# Tuning a minibinder against an HRDC domain-containing protein

The target is an HRDC domain-containing protein from Pseudomonadota, and the binder is a helical miniprotein of 76 residues.

Target sequence: MKQKFFRIPVANPEGIEADLNAFCDQHRVSNVDKQFVADAANSFWAVCVTWSDNEGSLAGSSFKRTTNPKTGKIDYKEVLNDDDFIVFSRLRELRKNIAERDGIAAYNVFTNEQLAAIVQRRISSKTALMEVDGIGQTRADKYGDAFLECLQTLVVPNPANETHPDHP

Starting binder: SSADEEALEEIIDALELAYELDIRINPRLGRRMFPDDEEDYEYFLRRQGGQSIAILARLAVLREELRRARRRRRRR

Modelled complex:
């Protein structure tokens, strides 16, 4: 993860604002912190952008129709089977609650792609959780137990028995 | 207008421009970071709103100072 700083003057901001927009179009930005610095006519926004040097992710988004036109979102109901979608939806609710509790963005917990992978791979241990792309030791230690516990609750008994959707 | 009033007007103008810039960039950044997740987008905007509120609060104080300075120059 790298950081880039912009100084956006409040008087005639368009040049630096355009630079910021162009940078965010060409890089995968994971966080933005802004601080207003008052200095009368010389006032500015100090902007710190946290980003990765993996340009492939941004290039993949440049002319994509990866979302359902109805909602403008990836339709995980089409990506996941019915059972997995139910579990995915519950994990999204947990993620939202944790993010609100901790005052952070939900993607800072786990991304939708990471949650989908957790569900599809039937992850049940912290070691397996860290095998998901972009989940490292820090996030697995901080949030992993809550998600693994939630998964245990949703997969009620022994997995050898309760996988039949024809049960009411 | 006096030098004091000009100084207040300059600070007020800078804060108004800061507010306008903040409310313009935050949605663009949020849509870039969260193109397919409305909940994350709304959370990001809500988190950014604290600074917007602080700017508006400061503007209210400075605008009252300017009004007082203008009254003192005219009446006193």

The site has two parts. The binder's first helix lies across a largely hydrophobic patch including target V10, F36 and W45, with K34 alongside. Its loop and the start of its second helix reach a more polar region around target R92, R95, Y107 and N112.

All structures and effects here are computed, and none has experimental confirmation. Each mutant is compared with the working design, the best one so far.

## Mutant 1

Were the binder to take on L to I at position 17, predicted binding would drop sharply. In the first helix, L17 rests against target V10. Isoleucine is equally greasy but branches nearer the backbone, so shape may matter here. The mutant has no reliable placement and is dropped.

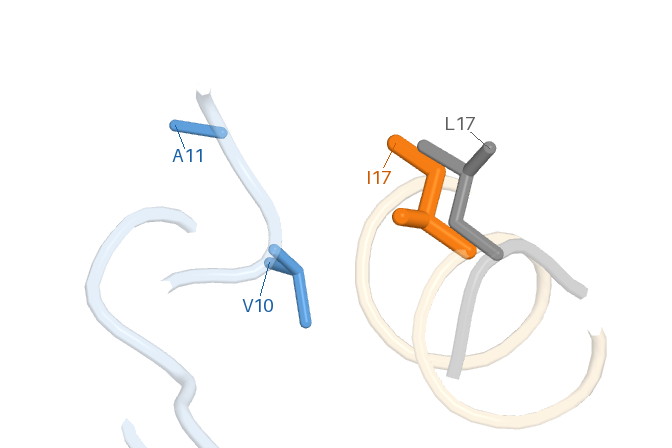
L to I at position 17 near target V10 and A11, with the old side chain gray, the new one orange and target residues blue. Throughout, dashed lines are the polar contacts of just the one model drawn; the description keeps to bonds found in a majority of the models.

## Mutant 2

The predicted outcome of R to F at position 28 with L to H at position 29 is a large loss. Binder R28 touches target N21, while L29 nestles against target L20 and V32. Polar histidine may suit that greasy spot poorly, but either substitution could be responsible.

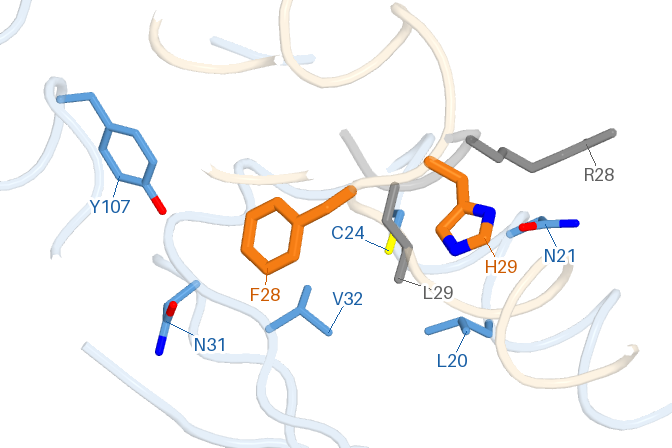
Substitutions at 28 and 29, overlaid on the earlier pose near target L20, N21 and V32.

## Mutant 3

The mutant with L to Q at position 21 is predicted to be a far weaker binder. Leucine here meets target I8, P13 and W45. Burying an amide among these nonpolar groups is probably costly, and no dependable complex emerges.

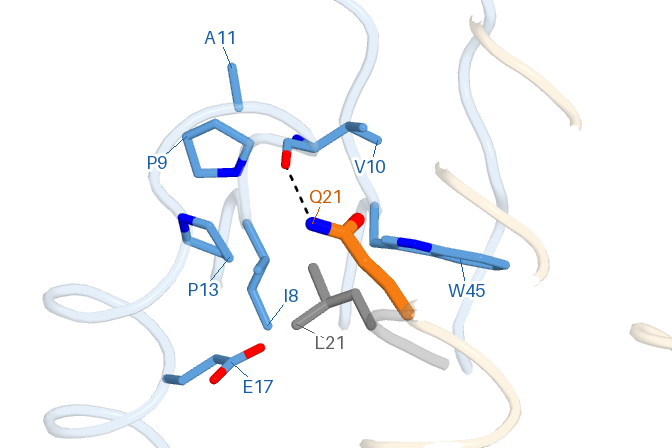
L to Q at position 21 near target I8, P13 and W45.

## Mutant 4

The binder with D to N at position 36 is expected to bind more tightly. This loop aspartate only grazes target K73, I74 and N112. Asparagine settles against I74 and forms a backbone-to-backbone hydrogen bond with it, perhaps because a neutral side chain is easier to bury.

Binder D37 and R47 gain contact with target N112 and A105 respectively, while binder D40 loses its hydrogen bond to the target A106 backbone. This becomes the working design.

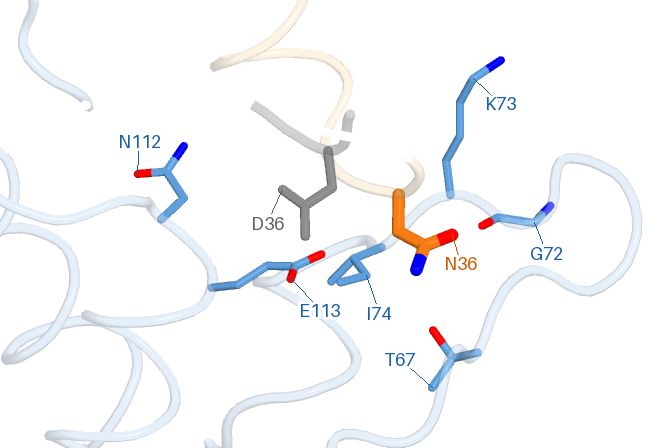
D to N at position 36 near target K73, I74 and N112.

## Mutant 5

D to K at position 40 is predicted to be much weaker than the working design. In the second helix, D40 now forms a salt bridge with target R95 and hydrogen bonds with target N112. Lysine would plausibly turn attraction to R95 into repulsion, so aspartate stays.

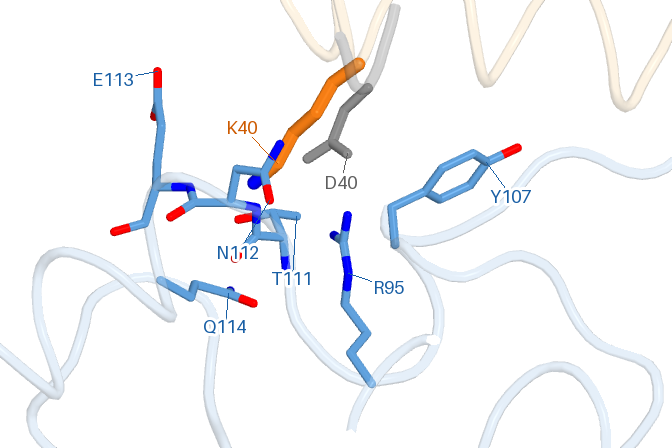
D to K at position 40, overlaid on the earlier pose near target R95 and N112.

## Mutant 6

With N to H at position 26 in place, predicted binding falls steeply. Binder N26 hydrogen bonds to target K34. Histidine can also accept a hydrogen bond, but its bulkier ring may not offer the right geometry.

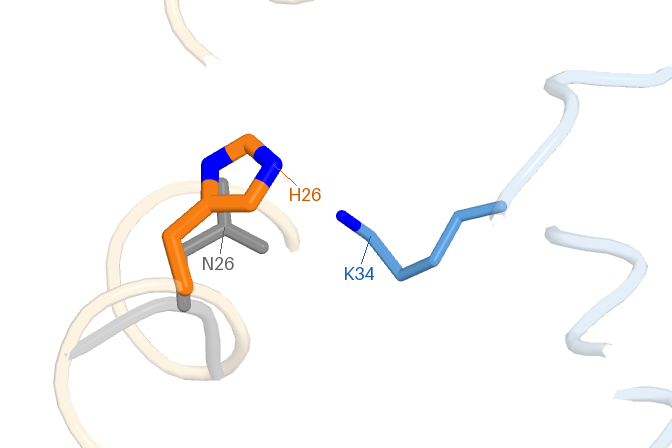
N to H at position 26, overlaid on the earlier pose beside target K34.

## Mutant 7

Giving the binder A to V at position 18 would bring a large predicted loss. Binder A18 tucks against target F36 and W45, close enough for its backbone to hydrogen bond with W45. Valine's extra methyl groups probably do not fit.

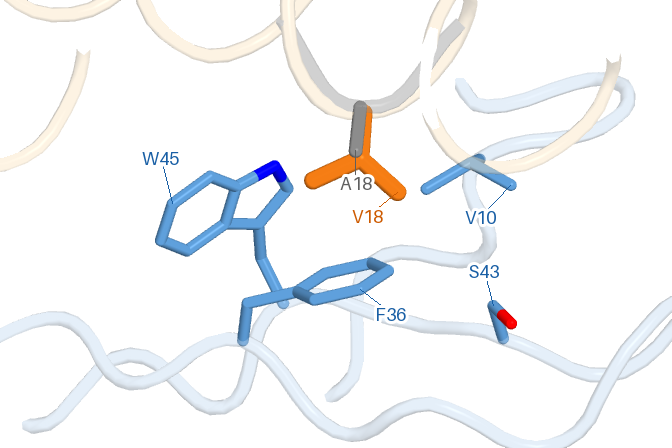
A to V at position 18, overlaid on the earlier pose near target F36 and W45.

## Mutant 8

For A to G at position 18 with Q to H at position 51, the computed outcome is a severe loss. Glycine removes the methyl facing target F36 and W45. Binder Q51, in the second helix, touches W45 and hydrogen bonds to the backbone of target K34 and F36. With no trustworthy structure, the two effects cannot be separated.

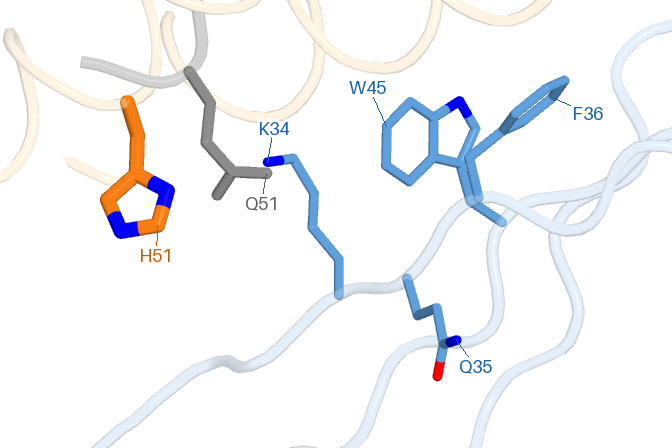
Q to H at position 51 near target K34, F36 and W45.

## Mutant 9

The mutant carrying D to S at position 22 is a far weaker binder in the prediction. Binder D22 forms a salt bridge with target K34 and leans on W45. Serine may be too short to serve both neighbors.

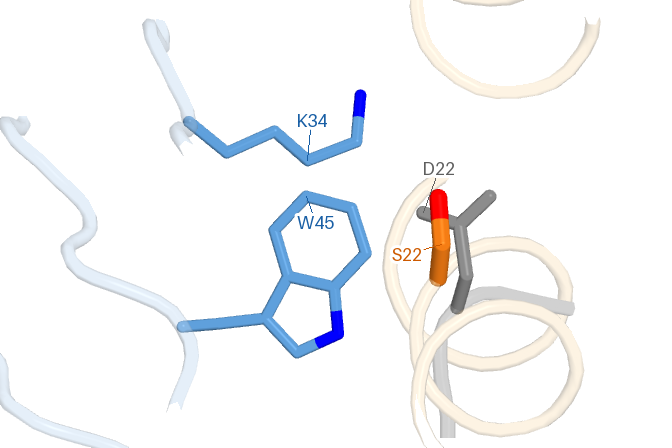
D to S at position 22 beside target K34 and W45.

## Mutant 10

With R to T at position 47 and Q to W at position 48, the binder is expected to bind far less tightly. Binder R47 touches target A105, and Q48 hydrogen bonds to target K34 and the V32 backbone. Bulky tryptophan is unlikely to reproduce those bonds, though threonine may share the blame.

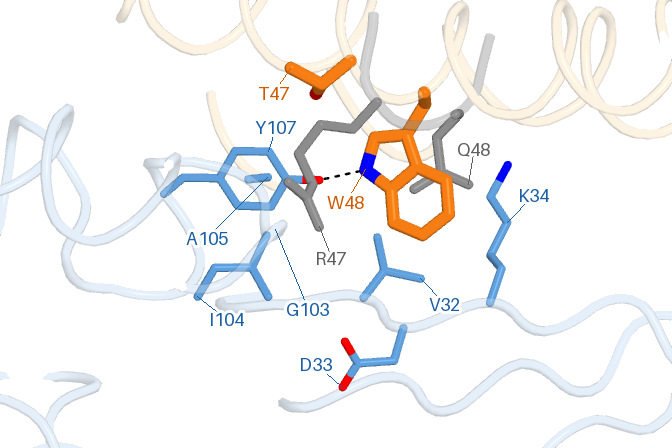
Substitutions at 47 and 48 near target V32, K34 and A105.

## Mutant 11

Against the working design, R to L at position 24 with E to D at position 39 is predicted to be much weaker. Binder R24 pairs with target E17, while binder E39 pairs with target R92 and hydrogen bonds to N112. One substitution removes a charge and the other shortens its reach, and either could matter.

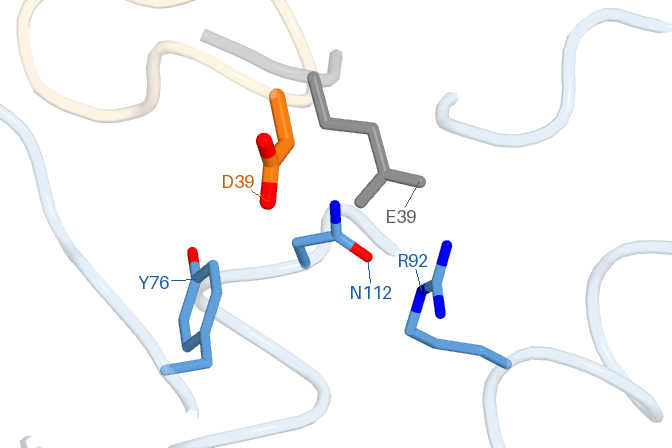
E to D at position 39, overlaid on the earlier pose near target R92 and N112.

## Mutant 12

With L to P at position 21 and R to M at position 32, computed binding plunges. Proline replaces the leucine facing target I8, P13 and W45, and tends to break helices. Methionine cannot keep binder R32's salt bridge to target D25. Given mutant 3, losing leucine is the likelier cause, though it is not isolated here.

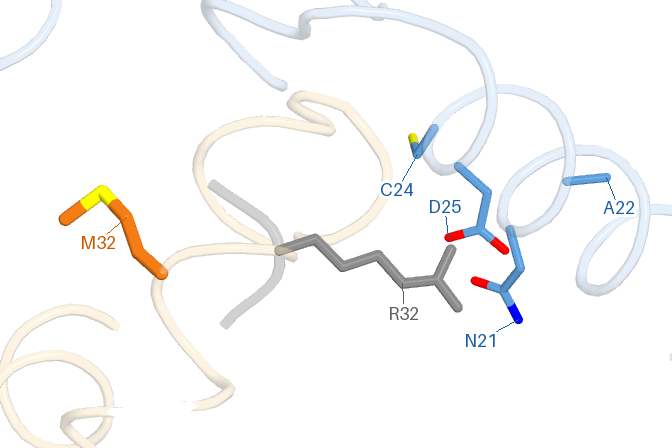
R to M at position 32, overlaid on the earlier pose near target C24 and D25.

## Mutant 13

Were the binder to adopt I to Q at position 11 and R to F at position 32, predicted binding would improve. Neither residue at 11 holds a consistent target contact. At the end of the first helix, F32 gives up the salt bridge to target D25 but lies against target N21, C24 and D25.

Binder L29 also gains contact with target K34, while Q51 loses its bond to the target F36 backbone. The ring's broad surface may explain the gain, but it is not tested alone. Both substitutions carry forward.

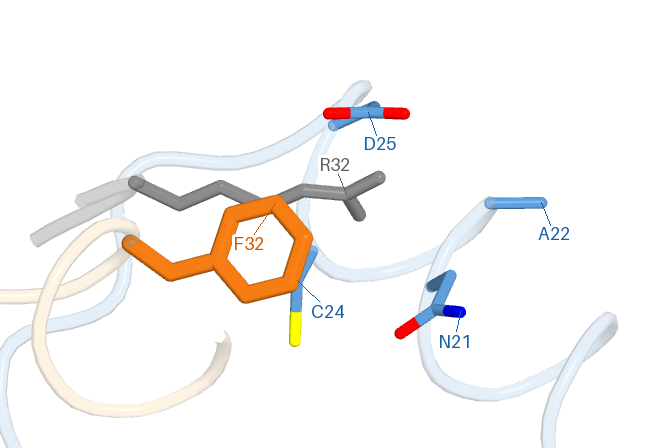
R to F at position 32 near target N21, C24 and D25.

## Mutant 14

The modelled outcome of A to G at position 18 with Y to G at position 43 is a large loss. Binder A18 gives up its methyl against target F36 and W45, and Y43 its ring against target A105 and Y107. Glycine could also loosen either helix, so the cause is unresolved.

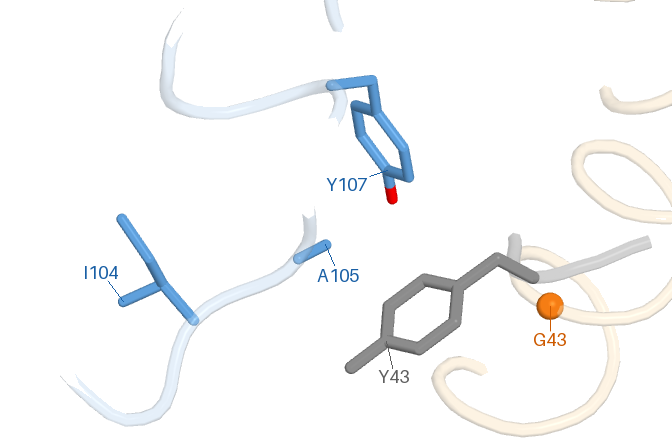
Y to G at position 43, overlaid on the earlier pose near target A105 and Y107.

## Mutant 15

The mutant combining I to F at position 25 and F to H at position 44 is predicted to be far weaker. Binder I25 sits against target E17 and K34, where a ring may be too large. Binder F44 only brushes target V32 and Y107, so its contacts explain little.

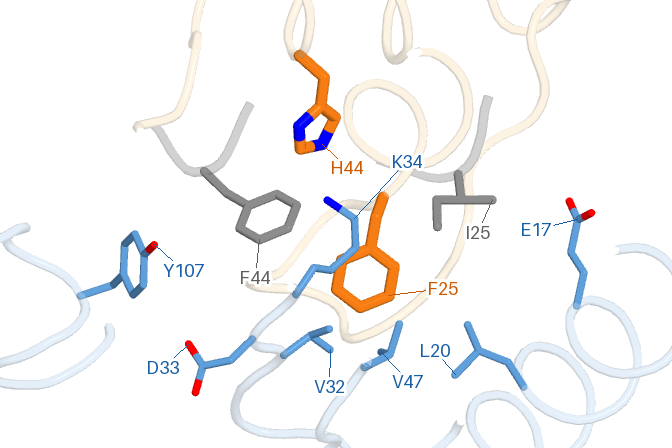
Substitutions at 25 and 44, overlaid on the earlier pose near target E17, V32, K34 and Y107.

## Mutant 16

The binder with D to N at position 22 and R to S at position 47 is expected to bind more tightly. Binder N22 trades the salt bridge with target K34 for a hydrogen bond and still touches W45. Alongside mutant 9, this suggests that reach and polarity matter more than charge here.

Binder R47 has by now no stable target contact, whereas S47 hydrogen bonds to target Y107. Binder N36 gains a bond to the target G72 backbone, and Y43 loses contact with target A105. Neither substitution can be credited alone, and both join the working design.

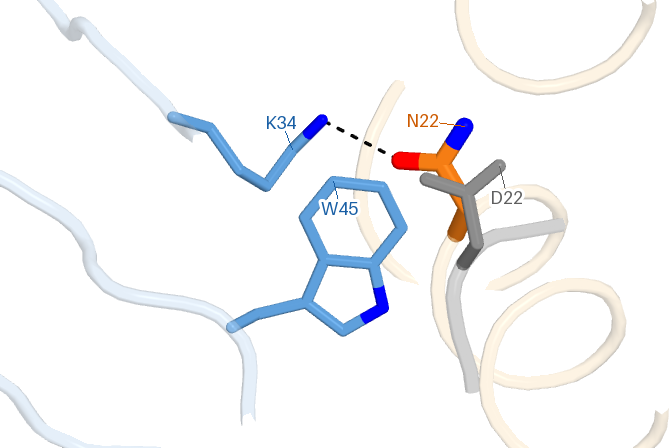
D to N at position 22 beside target K34 and W45.

## Mutant 17

A to G at position 18 with Q to H at position 51, now on the updated working design, is predicted to be much weaker. The binder adopts a shifted pose. Its G18 keeps the backbone bond to target W45 but loses alanine's snug fit against F36 and W45. Its H51 still bonds to the target K34 backbone but loses the bond to that side chain.

Binder N36 also lets go of target T67 and G72. A new contact between binder A14 and target A40 apparently does not compensate.

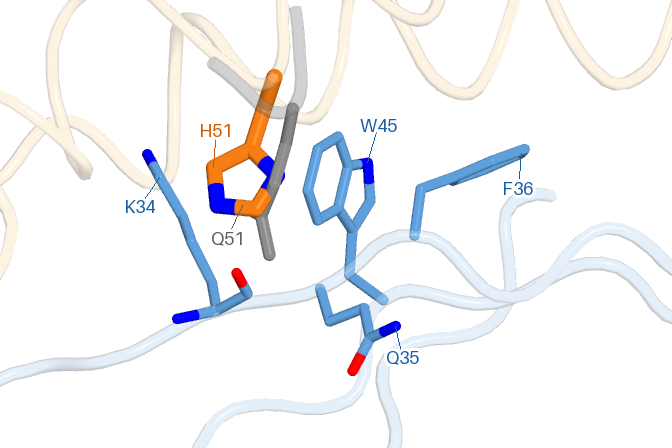
Q to H at position 51 near target K34, F36 and W45, with the old binder overlaid on the new pose.

## Mutant 18

With N to V at position 22 and M to K at position 33 in place, predicted binding falls sharply. Valine cannot hydrogen bond to target K34, and lysine puts a charge where binder M33 meets target N31, V32 and Y107. Either could explain the lack of a convincing complex, and neither is kept.

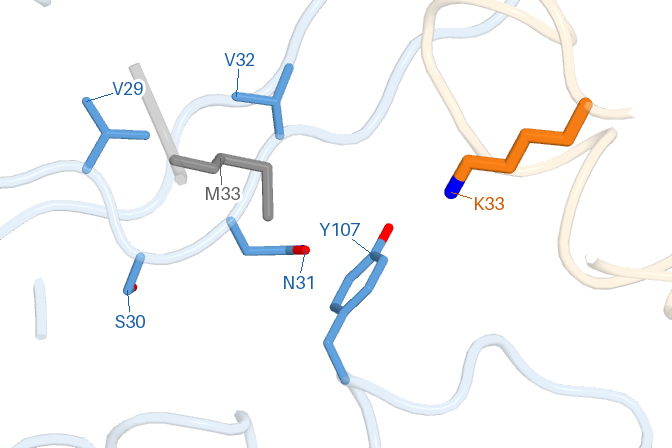
M to K at position 33, overlaid on the earlier pose near target N31, V32 and Y107.

## The final design

Mutant 16 is the best overall, with a confidently modelled interface and far better predicted binding than the start. It carries Q11, N22, F32, N36 and S47.

Final sequence: SSADEEALEEQIDALELAYELNIRINPRLGRFMFPNDEEDYEYFLRSQGGQSIAILARLAVLREELRRARRRRRRR

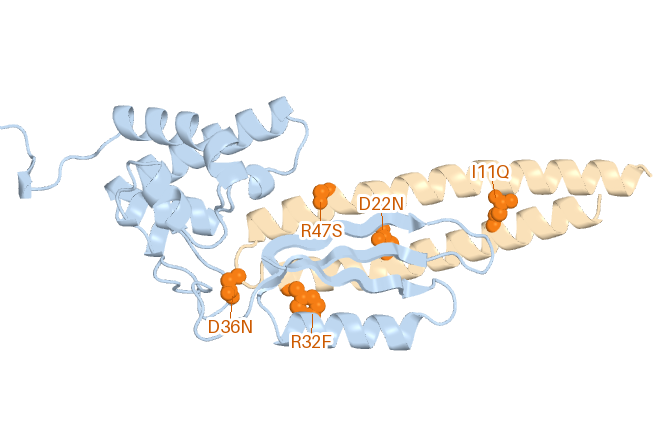
The final complex, with the target pale blue, the binder pale orange and side chains that differ from the start as orange spheres.

## What this target wants

The predictions favor a closely fitted first helix: leucine at binder positions 17 and 21 and alanine at 18, against target V10, P13, F36 and W45. Around target K34 they favor hydrogen bond acceptors of suitable reach, with asparagine at binder 22 and 26. Binder Q48 and Q51 also bond there, though neither is tested alone.

In the polar region they favor neutral asparagine at binder 36 beside target I74, and acidic aspartate at binder 40 facing target R95. Phenylalanine at binder 32 and serine at 47 appear useful, but each arrives with a partner substitution.

The predictions argue against branching at binder 17, extra bulk at 18, polarity at 21, a short serine at 22, histidine at 26 and positive charge at 40. Even conservative substitutions need to preserve the local shape.